# Side-chain replacements in a nanobody against a helix-turn-helix domain-containing protein

The target is a helix-turn-helix domain-containing protein: MDAPEPSLTRHAALEPLLSVTELADYLGVPVQTVYDWRVHGKGPRAYRFGRRIKFAVSDVAAWLEARRDPPPSPPPGPVVPRRG

The starting nanobody, numbered sequentially along its chain, is: EVQLLESGGGEVQPGGSLRLSCAASGFTSDIRLYSWYRQAPGKQREWVSTINRRGREYYAESVKGRFTISRDNAKNTLYLQMSSLRAEDTAVYYCAAITIILDSFGHHFDKVYFYWGQGTLVTVKP

All structures and changes in binding described here are predicted rather than measured.

## Candidate 1

Q: Binder Phe114, in CDR3, rests against target Leu64, Glu65 and Arg68. Is the F114R variant worth pursuing for binding?

A: No, it is predicted to bind worse. Arg114 hydrogen-bonds to the target backbone at Ala61, Leu64 and Glu65, but the binder shifts and its Phe109 leaves target Trp63 and Leu64. A charge may suit this partly hydrophobic patch poorly.

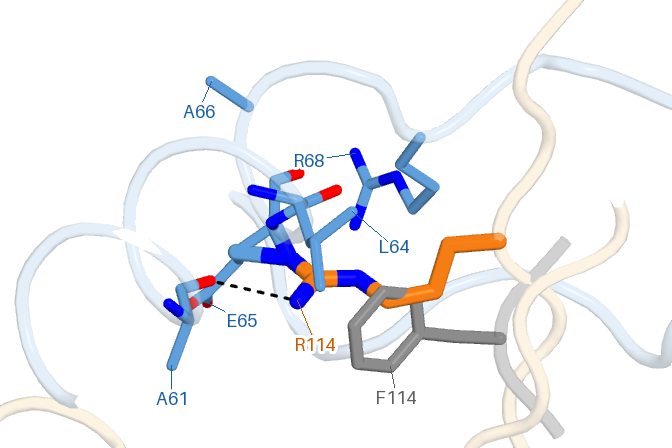
F114R, with the old side chain gray, the new one orange, and target Ala61, Leu64, Glu65, Ala66 and Arg68 blue. These views use one predicted model apiece and draw its polar contacts as dashes; some don't hold up in repeat predictions, and the text doesn't count them.

## Candidate 2

Q: In CDR3, binder His107 lies against target Thr33 and hydrogen-bonds to it through its own backbone. How does H107S look for binding?

A: Unremarkable, with predicted binding unchanged. Ser107 only grazes Thr33, which suggests that the histidine's contacts are dispensable.

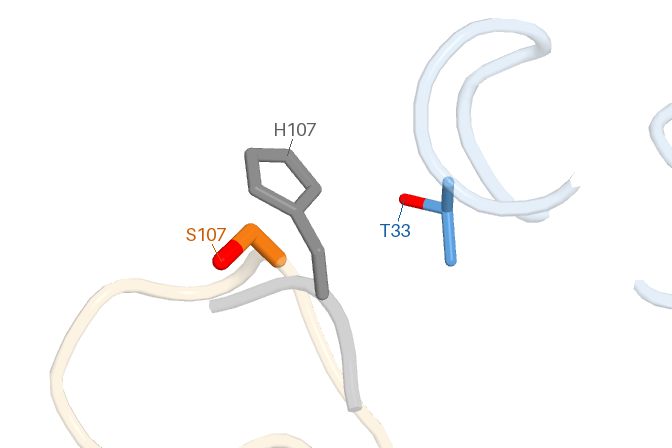
H107S beside target Thr33, with the old binder overlaid on the new pose.

## Candidate 3

Q: Binder Asp110, in CDR3, brushes target Arg67 and Asp69. Would you keep the D110E variant or drop it?

A: Either way; modelled binding doesn't shift. The longer acid only skims Asp69, and new hydrogen bonds from binder Gly106 and His107 bring no evident gain.

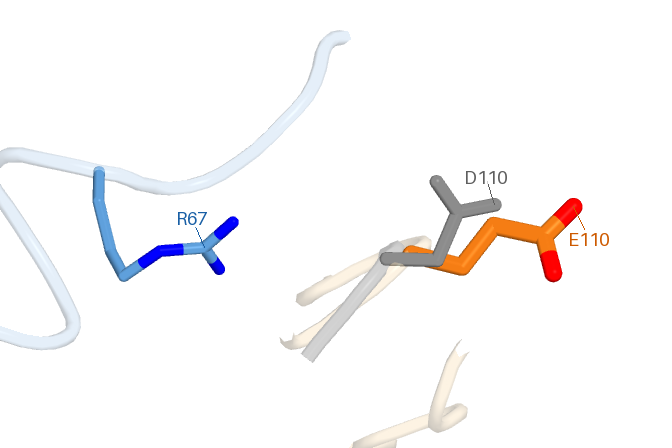
D110E beside target Arg67.

## Candidate 4

Q: Binder His108, in CDR3, lightly touches target Asp36, Trp37 and His40. Should I expect H108S to boost binding?

A: No, expect no change. Ser108 makes only faint contact with target Thr33, Trp37 and Lys42, so probably neither side chain contributes much.

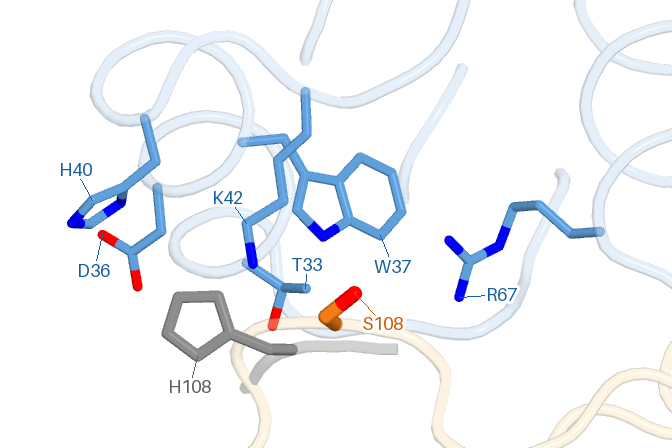
H108S among target Thr33, Asp36, Trp37, His40, Lys42 and Arg67.

## Candidate 5

Q: Would you expect H108N, replacing the same loosely engaged histidine, to weaken this binder's hold on the target?

A: No, the computed hold is unchanged. Asn108 just reaches target Lys42, and the binder moves. Its Phe109 loses target Arg67 while its Asn52 settles against target Tyr26, changes that may offset each other.

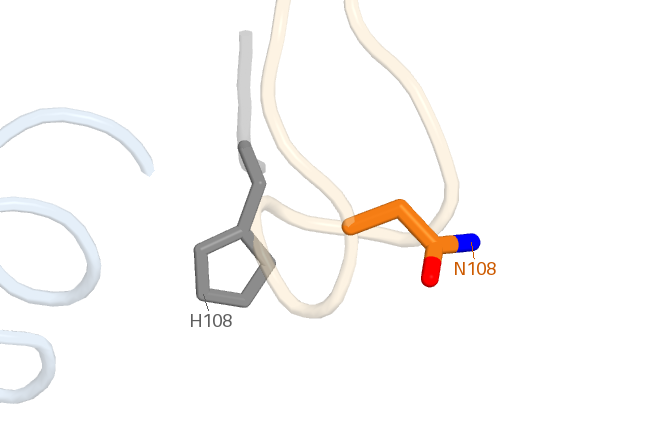
H108N, with the old binder overlaid on the new pose and no target residue near enough to draw.

## Candidate 6

Q: In CDR2, binder Arg54 forms a salt bridge with target Asp25. Is the R54N variant worth pursuing?

A: Not for binding, which is predicted to stay about the same. Asn54 gives up the bridge and hardly meets Asp25. Binder Arg56 also pairs with that acid, perhaps making Arg54 redundant.

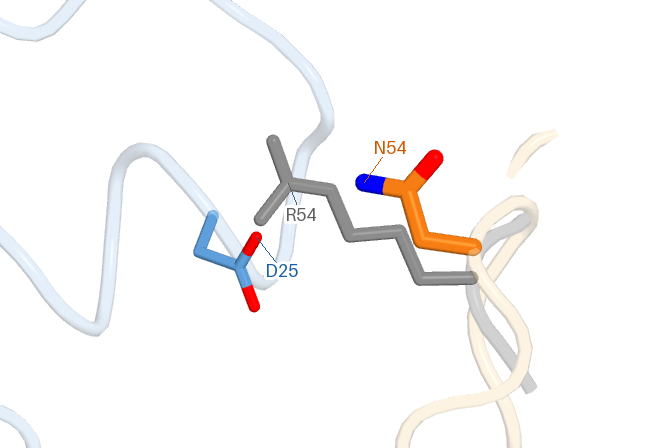
R54N beside target Asp25.

## Candidate 7

Q: Binder Tyr58, in CDR2, sits against target Leu18 and Tyr26. How does Y58L look for binding?

A: Poor; predicted binding deteriorates. The variant cannot be placed reliably, so its contacts are unknown. Leucine may be too small to cover the surface that the aromatic ring spans.

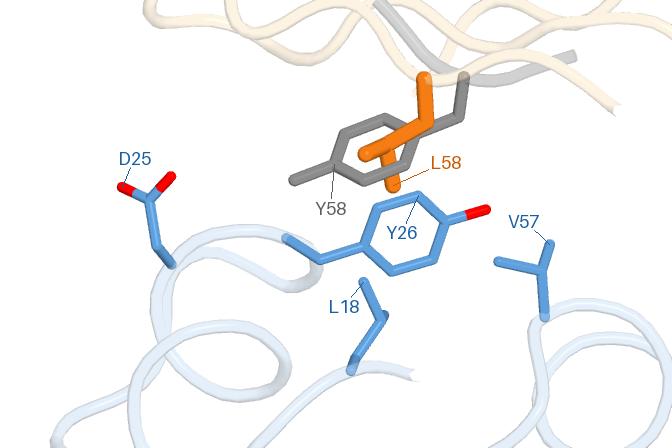
Y58L with target Leu18, Asp25, Tyr26 and Val57.

## Candidate 8

Q: F114N puts a neutral amide where the binder's ring meets target Leu64, Glu65 and Arg68. Would you keep this variant or drop it?

A: Either way; computed binding holds steady. Asn114 barely reaches Leu64 and Glu65, and binder Phe109 loses contacts. Binder Ile98 and Ile100 may compensate through new packing against target Leu64 and Val29, respectively.

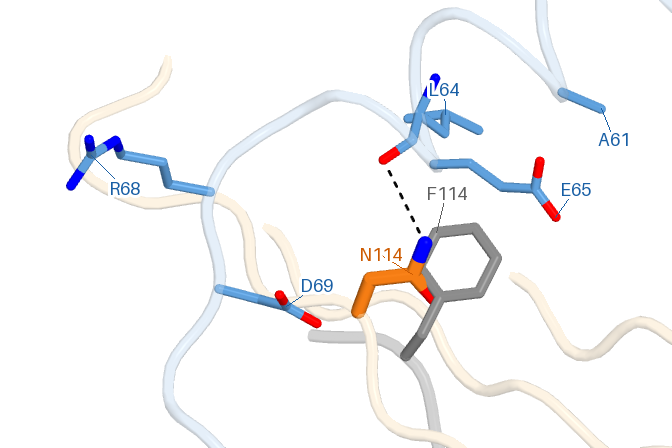
F114N with target Ala61, Leu64, Glu65, Arg68 and Asp69.

## Candidate 9

Q: H108Y enlarges the binder ring that skirts target Asp36, Trp37 and His40. Should I expect it to boost binding?

A: No, expect no change. Tyr108 leans on target Trp37 and Lys42 and hydrogen-bonds to His40, so added contacts need not improve the prediction.

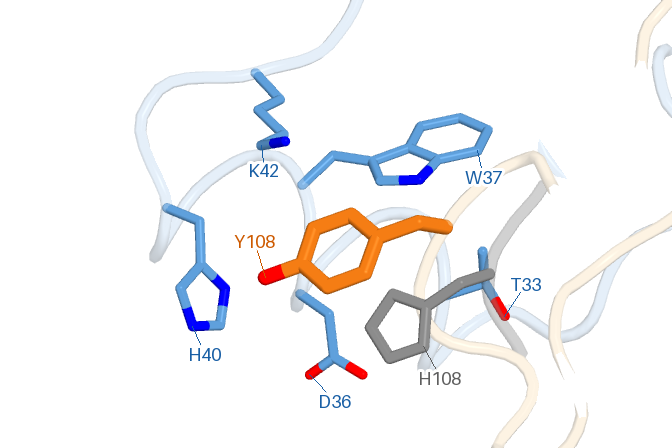
H108Y among target Thr33, Asp36, Trp37, His40 and Lys42.

## Candidate 10

Q: Binder Leu102, in CDR3, grazes target Val29 and Pro30. Would you expect L102Y to loosen the binder's hold?

A: Yes, the predicted hold loosens. No dependable model of the complex emerges, so contacts cannot explain the loss, though the bulkier ring might crowd this target loop.

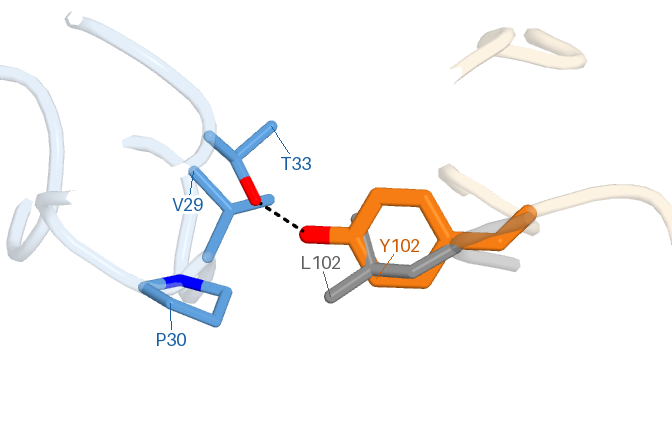
L102Y near target Val29, Pro30 and Thr33.

## Candidate 11

Q: In CDR3, binder Phe109 nestles among target Trp37, Trp63, Leu64 and Arg67, with its backbone hydrogen-bonded to Arg67. Is the F109I variant worth pursuing for binding?

A: Yes, it is predicted to bind better, and it replaces the starting nanobody as the best design so far. Ile109 retains only the packing against Trp37 and Arg67. The contacts alone do not explain the gain, but a smaller hydrophobic side chain may fit with less strain.

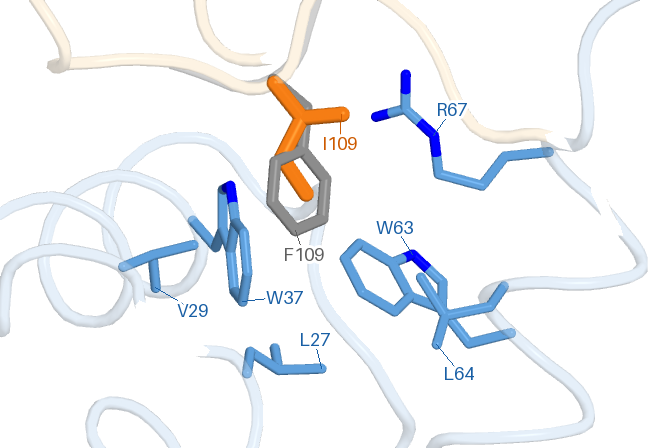
F109I among target Leu27, Val29, Trp37, Trp63, Leu64 and Arg67.

## Candidate 12

Q: Binder Ile100, in CDR3, presses on target Leu27. With F109I in place, how does I100Y look for binding?

A: Unremarkable, with modelled binding unchanged, so Ile100 stays. Tyr100 still lies against Leu27 and adds a hydrogen bond to its backbone, while binder Arg32 loses its bond to the backbone of target Gly28. The two may cancel.

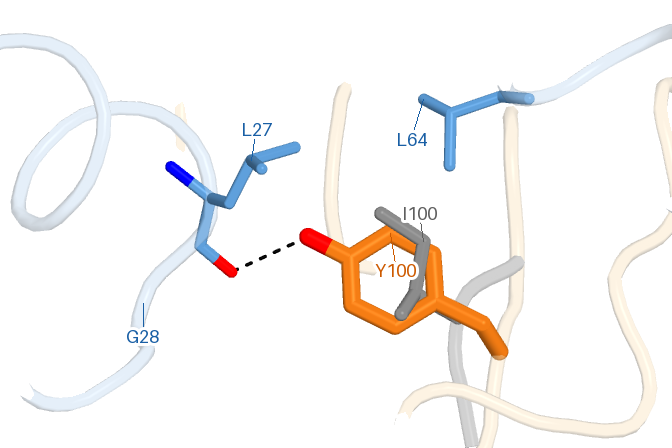
I100Y with target Leu27, Gly28 and Leu64.

## Candidate 13

Q: F114D places an acid where binder Phe114 meets target Leu64, Glu65 and Arg68. Would you keep this variant or drop it?

A: Drop it; predicted binding suffers badly. No trustworthy bound arrangement is found, but repulsion from Glu65 is a plausible cause. Since the similarly sized asparagine is tolerated and arginine is not, charge seems to matter more than loss of the ring.

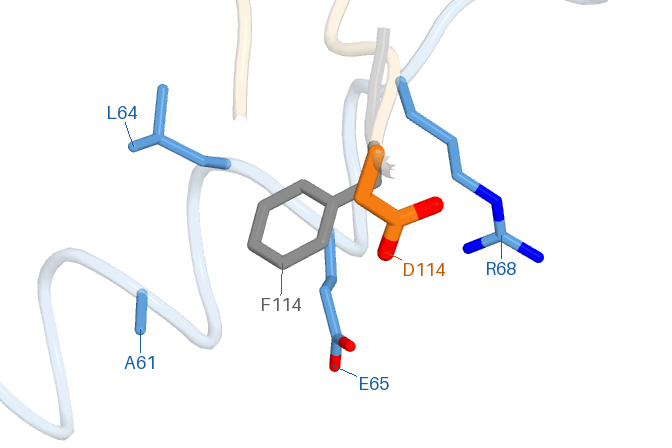
F114D overlaid on the earlier design's pose, with target Ala61, Leu64, Glu65 and Arg68.

## Candidate 14

Q: Binder Phe105, in CDR3, has no consistent contact with the target. Should I expect F105S to boost binding?

A: Yes, a boost is predicted, and the best design so far becomes F109I+F105S. Ser105 has no consistent contact either, and binder Asn52 loses a hydrogen bond to the backbone of target Tyr26, so contacts do not account for the gain. A small polar residue may help the loop adopt its bound shape.

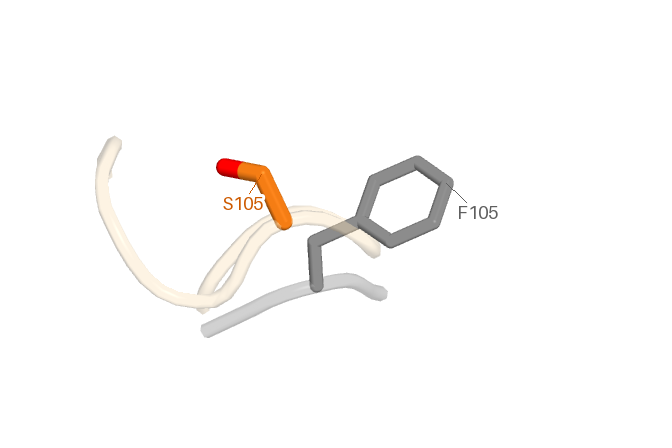
F105S, with no target residue near enough to draw.

## Candidate 15

Q: Binder Asp110 sits at the fringe of target Arg67 and Asp69. Would you expect D110F to loosen the binder's hold?

A: No, the modelled hold is unchanged, and Asp110 stays. Phe110 touches the same residues just as lightly. With either acid or an aromatic ring tolerated, this position appears peripheral.

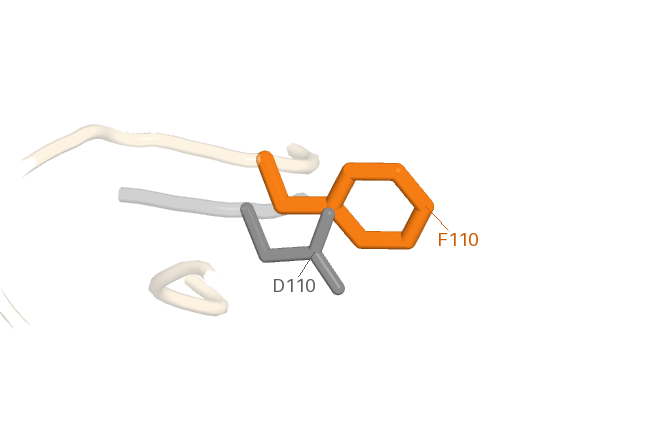
D110F, with no target residue close enough to show.

## Candidate 16

Q: In CDR2, binder Asn52 hydrogen-bonds to the backbone of target Asp25. Is the N52H variant worth pursuing for binding?

A: Yes, it is predicted to bind better, and the replacement joins the best design so far. His52 rests on target Tyr26 and hydrogen-bonds to its backbone. Binder Arg32 trades its bond to target Gly28 for bonds to the backbone of Asp25 and Leu27, and also packs against Leu27. These gains apparently outweigh losing binder Thr50's hydrogen bond to Tyr26 and binder Arg56's salt bridge with Asp25.

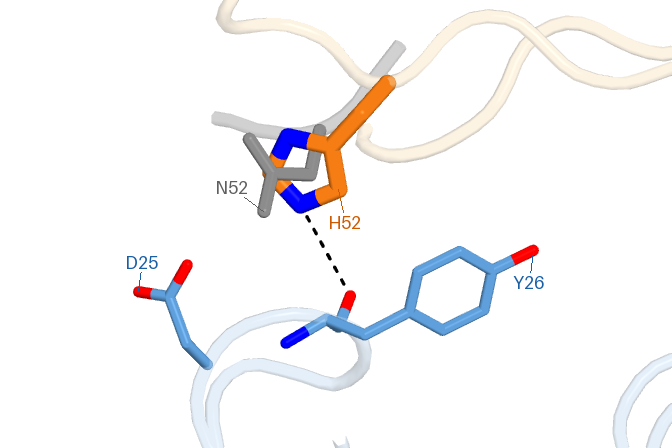
N52H beside target Asp25 and Tyr26.

## Candidate 17

Q: Binder His52 now both packs and hydrogen-bonds at target Tyr26. How does H52M look for binding?

A: Very poor; computed binding deteriorates sharply, so His52 stays. Met52 still lies against Tyr26, but its side chain cannot donate the hydrogen bond, and binder Arg32 loses its bond to target Leu27. With asparagine also able to reach the target backbone, a donor seems important here.

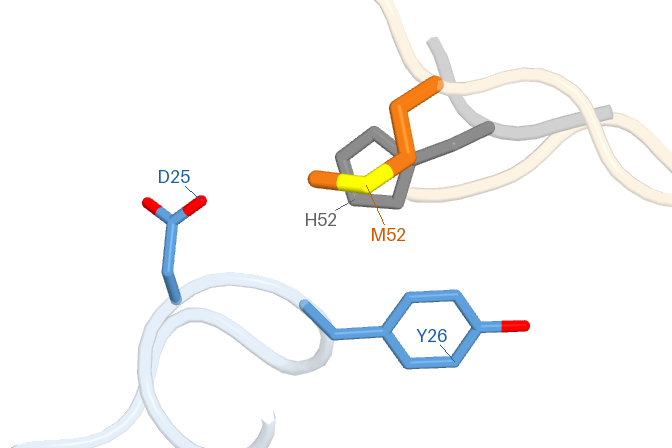
H52M beside target Asp25 and Tyr26.

## Candidate 18

Q: Binder Ile100 still rests on target Leu27. With F109I+F105S+N52H in place, would you keep the I100Y variant or drop it?

A: Drop it; predicted binding suffers greatly. There is no reliable structure to show why a previously neutral replacement now hurts. Perhaps binder Arg32, rearranged against Leu27, leaves less room for tyrosine.

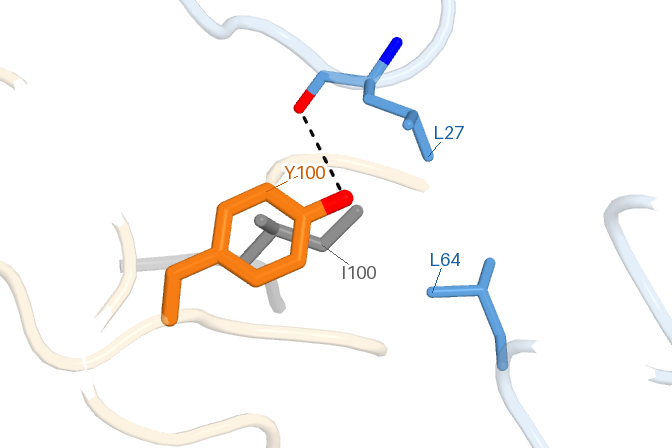
I100Y with target Leu27 and Leu64.

## What this target wants from a binder

The best design overall is F109I+F105S+N52H, predicted to bind far better than the starting nanobody, with a confidently modelled interface.

Its sequence is: EVQLLESGGGEVQPGGSLRLSCAASGFTSDIRLYSWYRQAPGKQREWVSTIHRRGREYYAESVKGRFTISRDNAKNTLYLQMSSLRAEDTAVYYCAAITIILDSSGHHIDKVYFYWGQGTLVTVKP

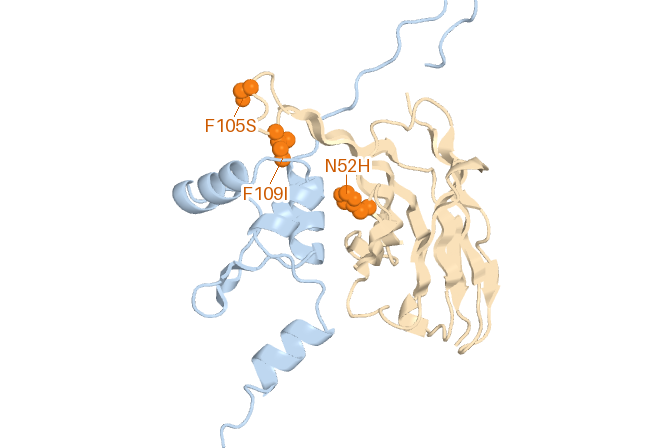
The whole final complex, with the target pale blue, the binder pale orange and the side chains that differ from the start as orange spheres.

Around target Asp25, Tyr26 and Leu27, the predictions favor packing combined with hydrogen bonds to the backbone. On the binder, that means a donor ring at 52, supported by Arg32, along with aromatic Tyr58 and compact Ile100.

Along target Trp37 and the stretch from Trp63 to Pro72, binder Ile109 and residues 111 to 116 supply most of the contacts. Isoleucine is favored over phenylalanine at 109, and an uncharged side chain at 114. Away from direct contact, serine is favored over phenylalanine at 105, while binder positions 54, 107, 108 and 110 tolerate the replacements tried.

The predictions argue against a charge at binder position 114, especially aspartate, and against methionine at 52, leucine at 58 and tyrosine at 102. They also disfavor tyrosine at 100 once Ser105 and His52 are both present.